Editing an antibody against a Rhizobium CopC protein

The target is a CopC domain-containing protein from Rhizobium.

Target sequence: MKSAAPADKSTVTGSPSELDLTFTESLNLKFSGVKLTGPDKTAVKLGDPGLTRNDKVLIVPVSSPLGSGTYTVEWHVLSTDGHKTNGSYTFTVKP

Starting antibody Fv, with heavy (H:) and light (L:) chains each numbered sequentially: VH: EVQLVESGGGLVQPGGSLRLSCAASGLTLSNNPMSWVRQAPGKGLEWVSVFATGRPPRNADSVKGRFTISRDNSKNTLYLQMNSLRAEDTAVYYCARGLAFRENDVWGQGTTVTVSS VL: DIQMTQSPSSLSASVGDRVTITCRASQSIGNSLNWYQQKPGKAPKLLIYAASKLASGVPSRFSGSGSGTDFTLTISSLQPEDFAIYYCQEYYPSEQKITFGPGTKVDIK

Here is the predicted structure of the unmutated complex.
Amino acid sequence: MKSAAPADKSTVTGSPSELDLTFTESLNLKFSGVKLTGPDKTAVKLGDPGLTRNDKVLIVPVSSPLGSGTYTVEWHVLSTDGHKTNGSYTFTVKP
Amino acid sequence: EVQLVESGGGLVQPGGSLRLSCAASGLTLSNNPMSWVRQAPGKGLEWVSVFATGRPPRNADSVKGRFTISRDNSKNTLYLQMNSLRAEDTAVYYCARGLAFRENDVWGQGTTVTVSS
Amino acid sequence: DIQMTQSPSSLSASVGDRVTITCRASQSIGNSLNWYQQKPGKAPKLLIYAASKLASGVPSRFSGSGSGTDFTLTISSLQPEDFAIYYCQEYYPSEQKITFGPGTKVDIK
């Protein structure tokens, strides 16, 4: 993963409307995804993922506004060249 | 009911300034990406500027350095400060939520800016 | 940056006709494409998001298809209220850049 918005270890004021993950390789959307865990360690429901920019940017809508706290993003992707990678990062929401 | 109401349009001379306002009700601006979109008479839609939580504001190249988008969370109001206005800035200016990857949108009715001698 | 084109630029059709409008992006945009309808003197209205998903309150005669660079908006049976200008729109979330196509005008024949 090249970058994310919200960025790893960042703090944002108010709820982001989506998670955007940028990769160096084009992705296969069917086998790529994101899981979001809230500060209470419960799963947060997300919208259906999408792609843009030569399929290198994974877009994940946030279905409902996020409350305050630190969130963990776990991602897994399959690139179109056949490589599987995964990782995790965090961001914090302030009111 | 979700509403966006633009104001601040009018007639201005080239080189002048205006500040547009977009008052929101039924939605919280800090939770939503918000855009200004303009449409010159008889022309298509042109994105102008966007403000979203956790990201720097972005402006179209045609207005970069002249227009500044901002948000007052306490007033739930989005602004567009337009400086060094030119004739080609003449348009209806819309405030919008929904230019993103989402199932619904909200647009204001627009405010008209006319830049003329 | 992405360039967006639409075809045709205008068309004339009768009530009941099947209408197809295309949008092409200069590079793959996956499914990050929206379709809007605009009537004279009105703000645009979202019809389709994420290339193929019907927006809230939009009649089922509207559908979207395509991915990558080529996208289609279809109106299965044109109604009197569907005479408008239709715009496609690309969204680039990492840069927060937004590009509209030039529009397609649908007129009464």

All structures and binding effects described here are computed, and none has been measured.

Q: H:P33, in CDR-H1, rests against target S17. What does H:P33K do?

A: The edit is predicted to be helpful and is carried forward. The lysine only grazes S17, and H:R55 loses its salt bridge to target E18, so the contacts do not explain the gain.

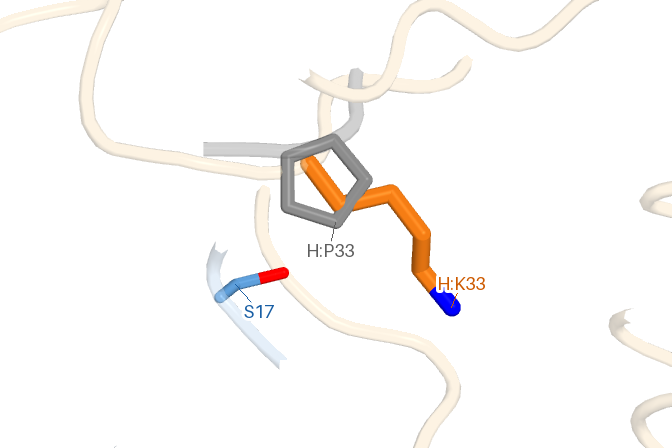
H:P33K beside target S17, with the old side chain gray, the new one orange and target residues blue. Here and below, any dashes link polar atoms that lie close in one sampled model; only those that persist from model to model count as bonds in the text.

Q: H:S30, also in CDR-H1, brushes target T13, G14 and S15. How does H:S30R fare?

A: It scores level with the best design so far and is not kept. The arginine lies against G14, a contact that seems to add little.

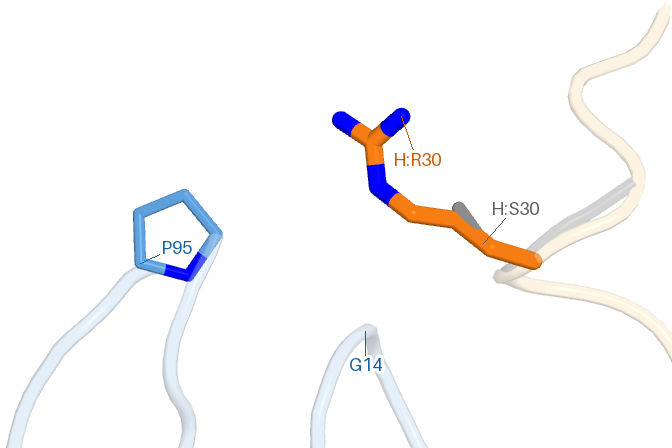
H:S30R with target G14 and P95.

Q: In CDR-H3, H:R102 makes faint contact with target S17, V62 and S63. What follows from H:R102A?

A: The edit is predicted to be harmless, though it is not adopted. Alanine just reaches target P61, and L:S32 loses its hydrogen bond to the target L51 backbone. The long side chain apparently contributes little in this design.

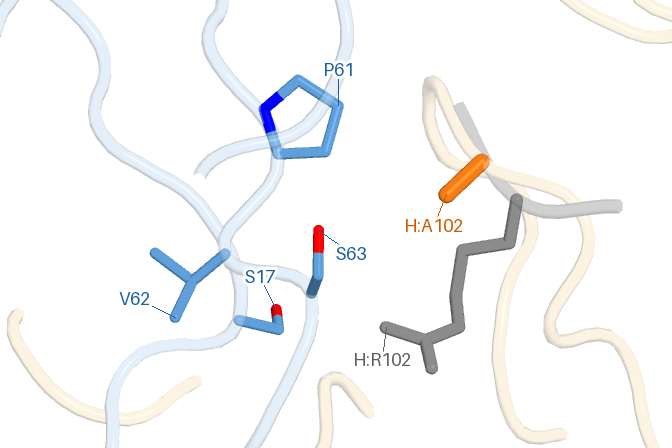
H:R102A with target S17, P61, V62 and S63.

Q: L:P93, in CDR-L3, sits on target strand residues D20, T52, V57 and I59. What is the effect of L:P93L?

A: This mutant is far less likely to bind, by the model, and is discarded. It cannot be placed reliably on the target, so its contacts are unknown. Proline's compact ring may both fit this surface and hold the loop in shape, as leucine cannot.

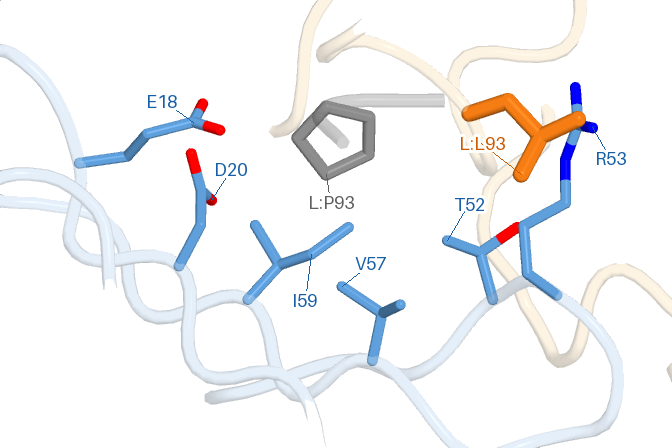
L:P93L, overlaid on the earlier design's pose, with target D20, T52, V57 and I59.

Q: L:N31, in CDR-L1, hydrogen-bonds to the target L51 backbone, partly through its own backbone. How does L:N31T compare?

A: The score is about the same, and asparagine stays. Threonine hardly meets L51, but H:R55 now leans on target D20 and L:Y92 on target T52, which may offset the lost bonds.

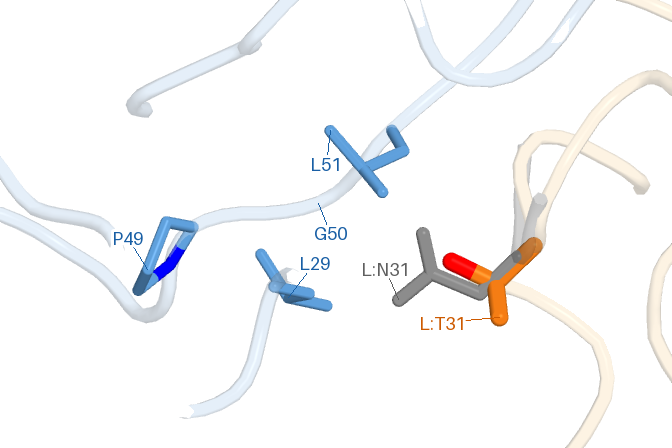
L:N31T with target P49, G50 and L51.

Q: H:F101, in CDR-H3, covers target G50, I59 and P61, while L:S32, in CDR-L1, hydrogen-bonds to the target L51 backbone. What happens with H:F101Y plus L:S32R?

A: The pair scores far below the best design so far and is dropped. Tyrosine retains only I59, arginine lies on target G50 and T52, and L:N31 loses its bonds to L51. A hydroxyl may suit the nonpolar patch poorly, or arginine may crowd the strand; neither edit is tested alone.

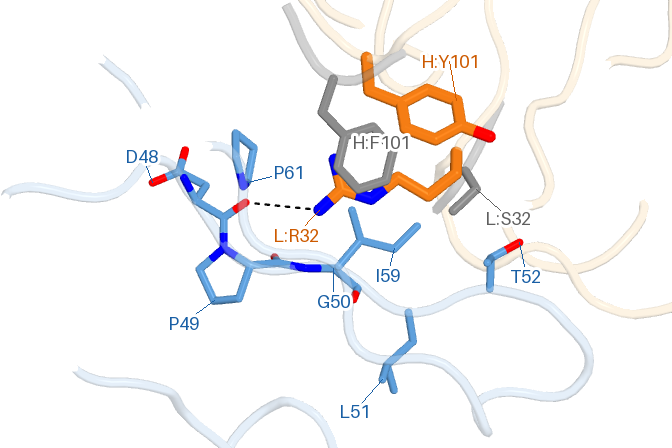
H:F101Y and L:S32R with target G50, L51, T52, I59 and P61.

Q: L:Y91, in CDR-L3, lies against target E18 and hydrogen-bonds to it. What comes of L:Y91Q?

A: The mutant is about as likely to bind, by the model, and tyrosine remains. Glutamine gives up E18 but bonds through its backbone to target T52, while the L:S28 backbone gains a bond to target N54. The exchange appears to be even.

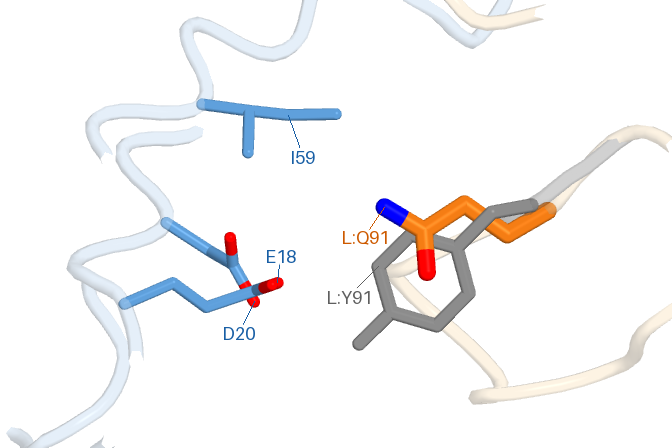
L:Y91Q with target E18, D20 and I59.

Q: In CDR-L1, L:S28 pairs backbones with target R53 and N54 and hydrogen-bonds to target D55, while L:S32 bonds to the target L51 backbone. How do L:S28Q and L:S32D fare together?

A: They are far inferior by the score, and both are left behind. Glutamine only skims R53 and N54, and aspartate shifts to target T52 and the R53 backbone. Despite a new bond from H:R71 to target T13, other contacts fade, including H:F101 with target P61 and L:Q27 with N54. CDR-L1 probably sits differently, though neither edit can be singled out.

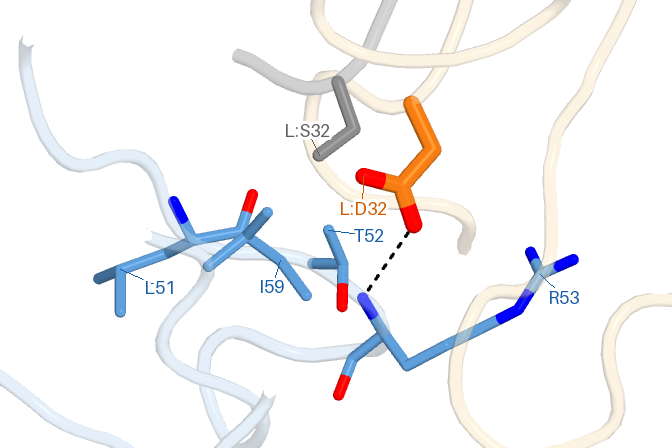
L:S32D with target L51, T52, R53 and I59.

Q: H:T53, in CDR-H2, nestles against target V12, G14, S15 and P16. What does H:T53L do?

A: The edit is predicted to be harmful and is rejected. Leucine holds only S15, and H:N31 comes away from target S15 and P65, although L:K53 settles against target D48. A branched, purely nonpolar side chain may be a poor match for this stretch's polar backbone.

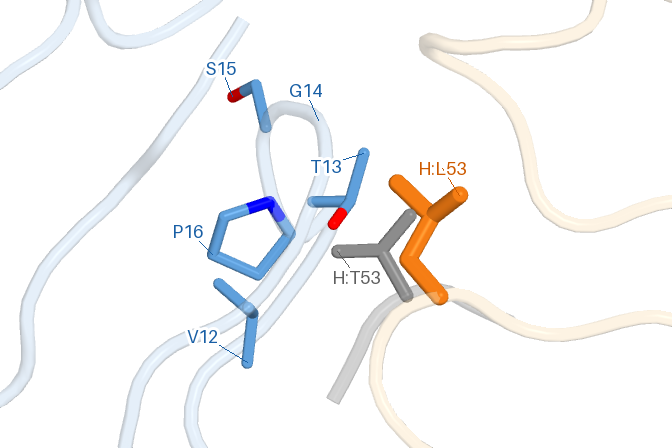
H:T53L with target V12, G14, S15 and P16.

Q: L:E90, in CDR-L3, hydrogen-bonds to target T52 and forms a salt bridge with target R53. What is the result of L:E90N?

A: It scores below the best design so far, so glutamate stays. Asparagine scarcely reaches T52, and the salt bridge is gone. L:S94 gains a hydrogen bond to R53, but that seems a poor substitute for the negative charge.

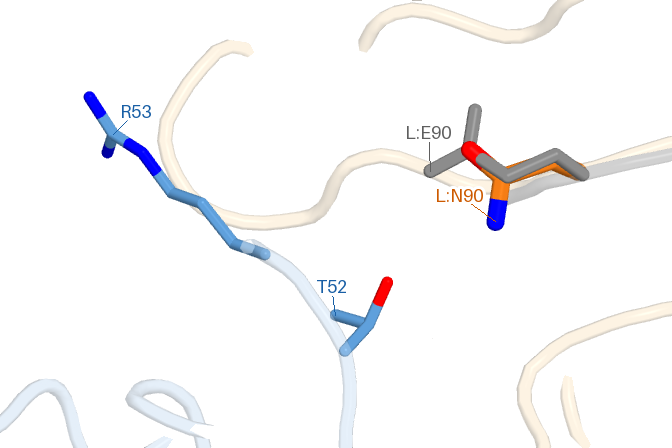
L:E90N with target T52 and R53.

Q: Starting again from L:E90 and its bonds to target T52 and R53, what about L:E90G?

A: This edit is predicted to be very harmful and is not kept. Glycine makes no lasting target contact, L:I2 leaves R53, and L:Q27 loses its bond to target N54. Both replacements remove the charge, but glycine also removes the side chain and may loosen the loop, which could explain its greater cost.

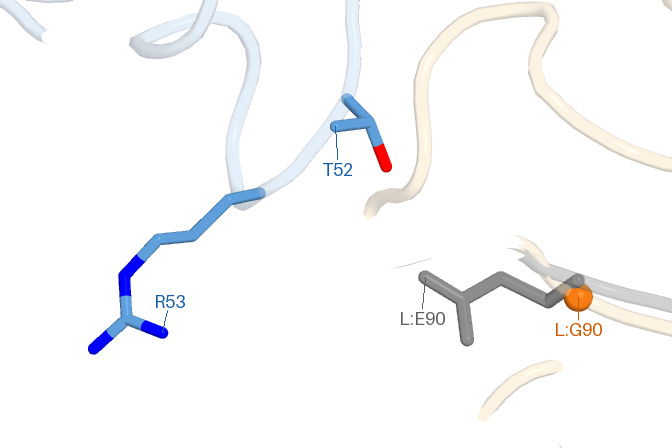
L:E90G with target T52 and R53.

Q: In CDR-L3, L:Y92 leans on target R53, and L:S94 has no consistent partner. What happens with L:Y92E plus L:S94V?

A: The mutant is superior by the score and becomes the best design so far. Glutamate stays against R53 and adds a salt bridge, as does the unedited L:E95. Valine touches R53 and target V57, while the L:I2 contact with R53 and the L:S32 bond to target L51 disappear. Charge pairing and nonpolar contact may both help, but their shares cannot be separated.

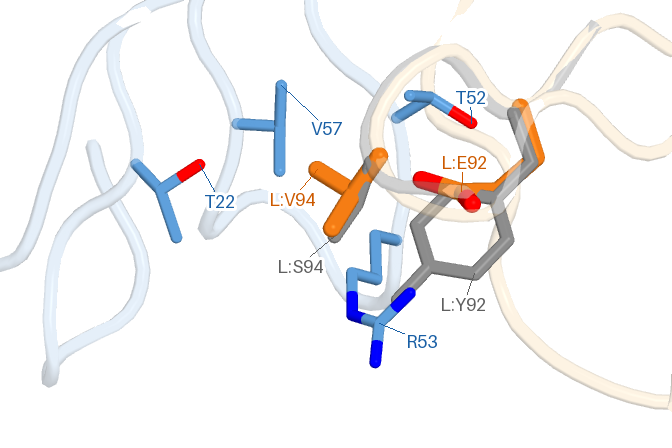
L:Y92E and L:S94V with target T22, T52, R53 and V57.

Q: L:I29, in CDR-L1, lightly touches target L51, T52 and R53, and L:P93 sits on target D20, T52 and I59. How does L:I29L with L:P93L compare?

A: By the model, this mutant is much less likely to bind, and it is set aside. L:L29 keeps the same faint contacts, but L:L93 retains only I59. L:Y91 loses target E18, which pairs with H:K33 instead. Since L:P93L is very costly alone, it is the likelier cause.

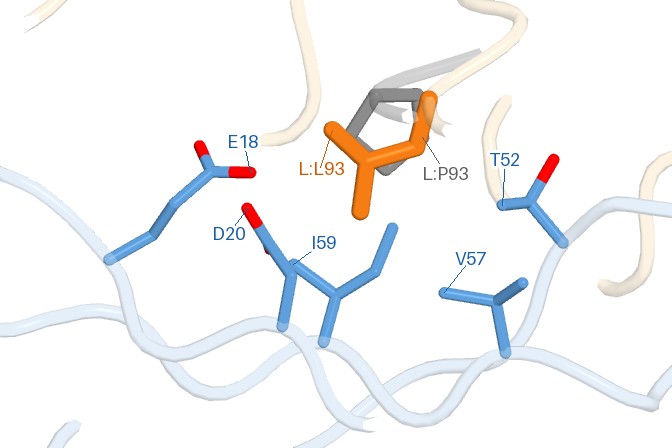
L:P93L with target E18, D20, T52, V57 and I59.

Q: With the CDR-L3 edits in place, H:S30 brushes target G14 and S15. What does H:S30R do in this setting?

A: Again it is predicted to be harmless and is not taken up. Arginine meets G14 as before, suggesting that this position has little influence.

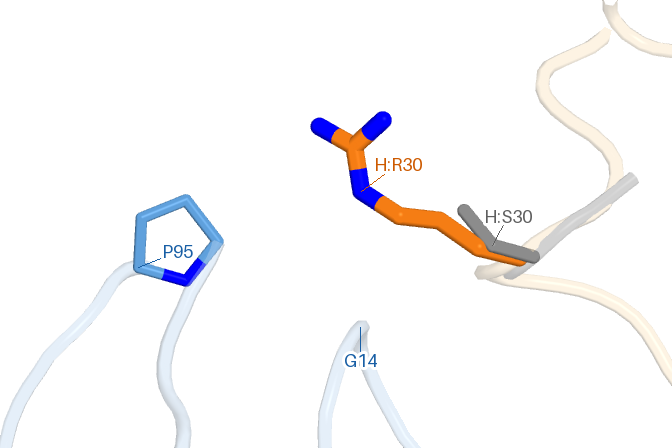
H:S30R with target G14 and P95.

Q: L:S28 pairs backbones with target N54 and hydrogen-bonds to target D55. What follows from L:S28K?

A: It scores about even with the best design so far, which keeps its serine. Lysine loses the D55 bond but preserves the backbone pairing, probably the more important contact. That pairing is missing in the mutant carrying L:S28Q and L:S32D.

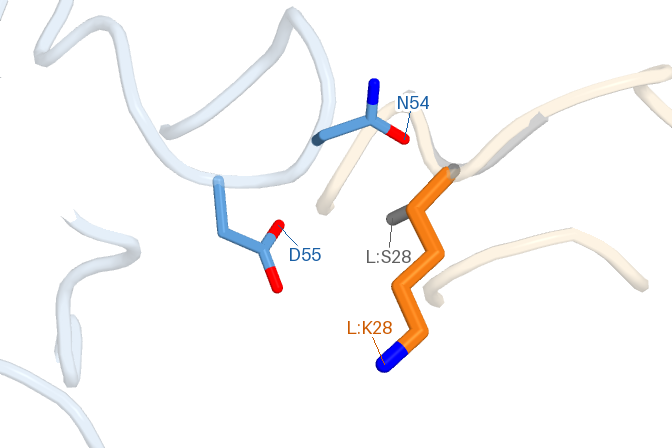
L:S28K with target N54 and D55.

Q: H:T53 now rests on target V12 and S15. What is the effect of H:T53R?

A: The mutant is more likely to bind, by the model, and the edit is kept. Arginine lies along target G14 and hydrogen-bonds to the target T13 backbone. H:N31 lets go of S15 and H:R55 of target A5, while L:Q27 and L:G30 gain contacts with target N54 and D55, respectively. Unlike leucine, arginine offers a flexible chain with a hydrogen-bonding tip, which plausibly suits this backbone.

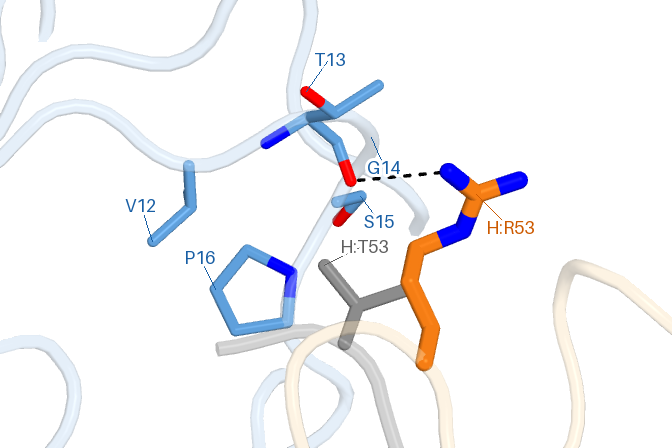
H:T53R with target V12, T13, G14, S15 and P16.

The best design overall carries H:P33K, H:T53R, L:Y92E and L:S94V. It scores far above the start, and its interface is predicted with confidence.

Final sequence: VH: EVQLVESGGGLVQPGGSLRLSCAASGLTLSNNKMSWVRQAPGKGLEWVSVFARGRPPRNADSVKGRFTISRDNSKNTLYLQMNSLRAEDTAVYYCARGLAFRENDVWGQGTTVTVSS VL: DIQMTQSPSSLSASVGDRVTITCRASQSIGNSLNWYQQKPGKAPKLLIYAASKLASGVPSRFSGSGSGTDFTLTISSLQPEDFAIYYCQEYEPVEQKITFGPGTKVDIK

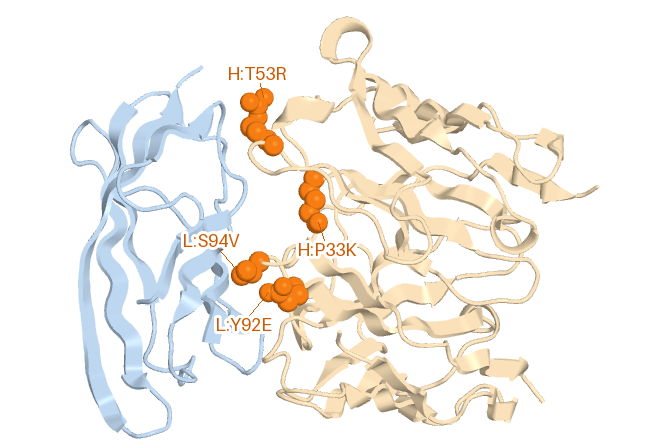
The whole final complex, with the target pale blue, the binder pale orange and side chains that differ from the start as orange spheres.

The predictions favor acidic residues around target R53: L:E90, whose replacement is costly, and L:E92, which helps in combination with L:V94 against target V57. They favor compact L:P93 over target D20 and I59, and arginine at H:53 to reach the target T13 backbone. Lysine at H:33 is also preferred, for unclear reasons. The best design keeps nonpolar H:F101 on target G50, I59 and P61, and CDR-L1 backbone bonds to target L51 and N54.

The predictions argue against leucine at L:93 or H:53 and against removing the charge at L:90. Replacing the small L:S32 with a charged residue also looks risky, though the evidence comes only from paired edits. H:30, H:102, L:28, L:31 and L:91 tolerate the single edits tried, without predicted gain.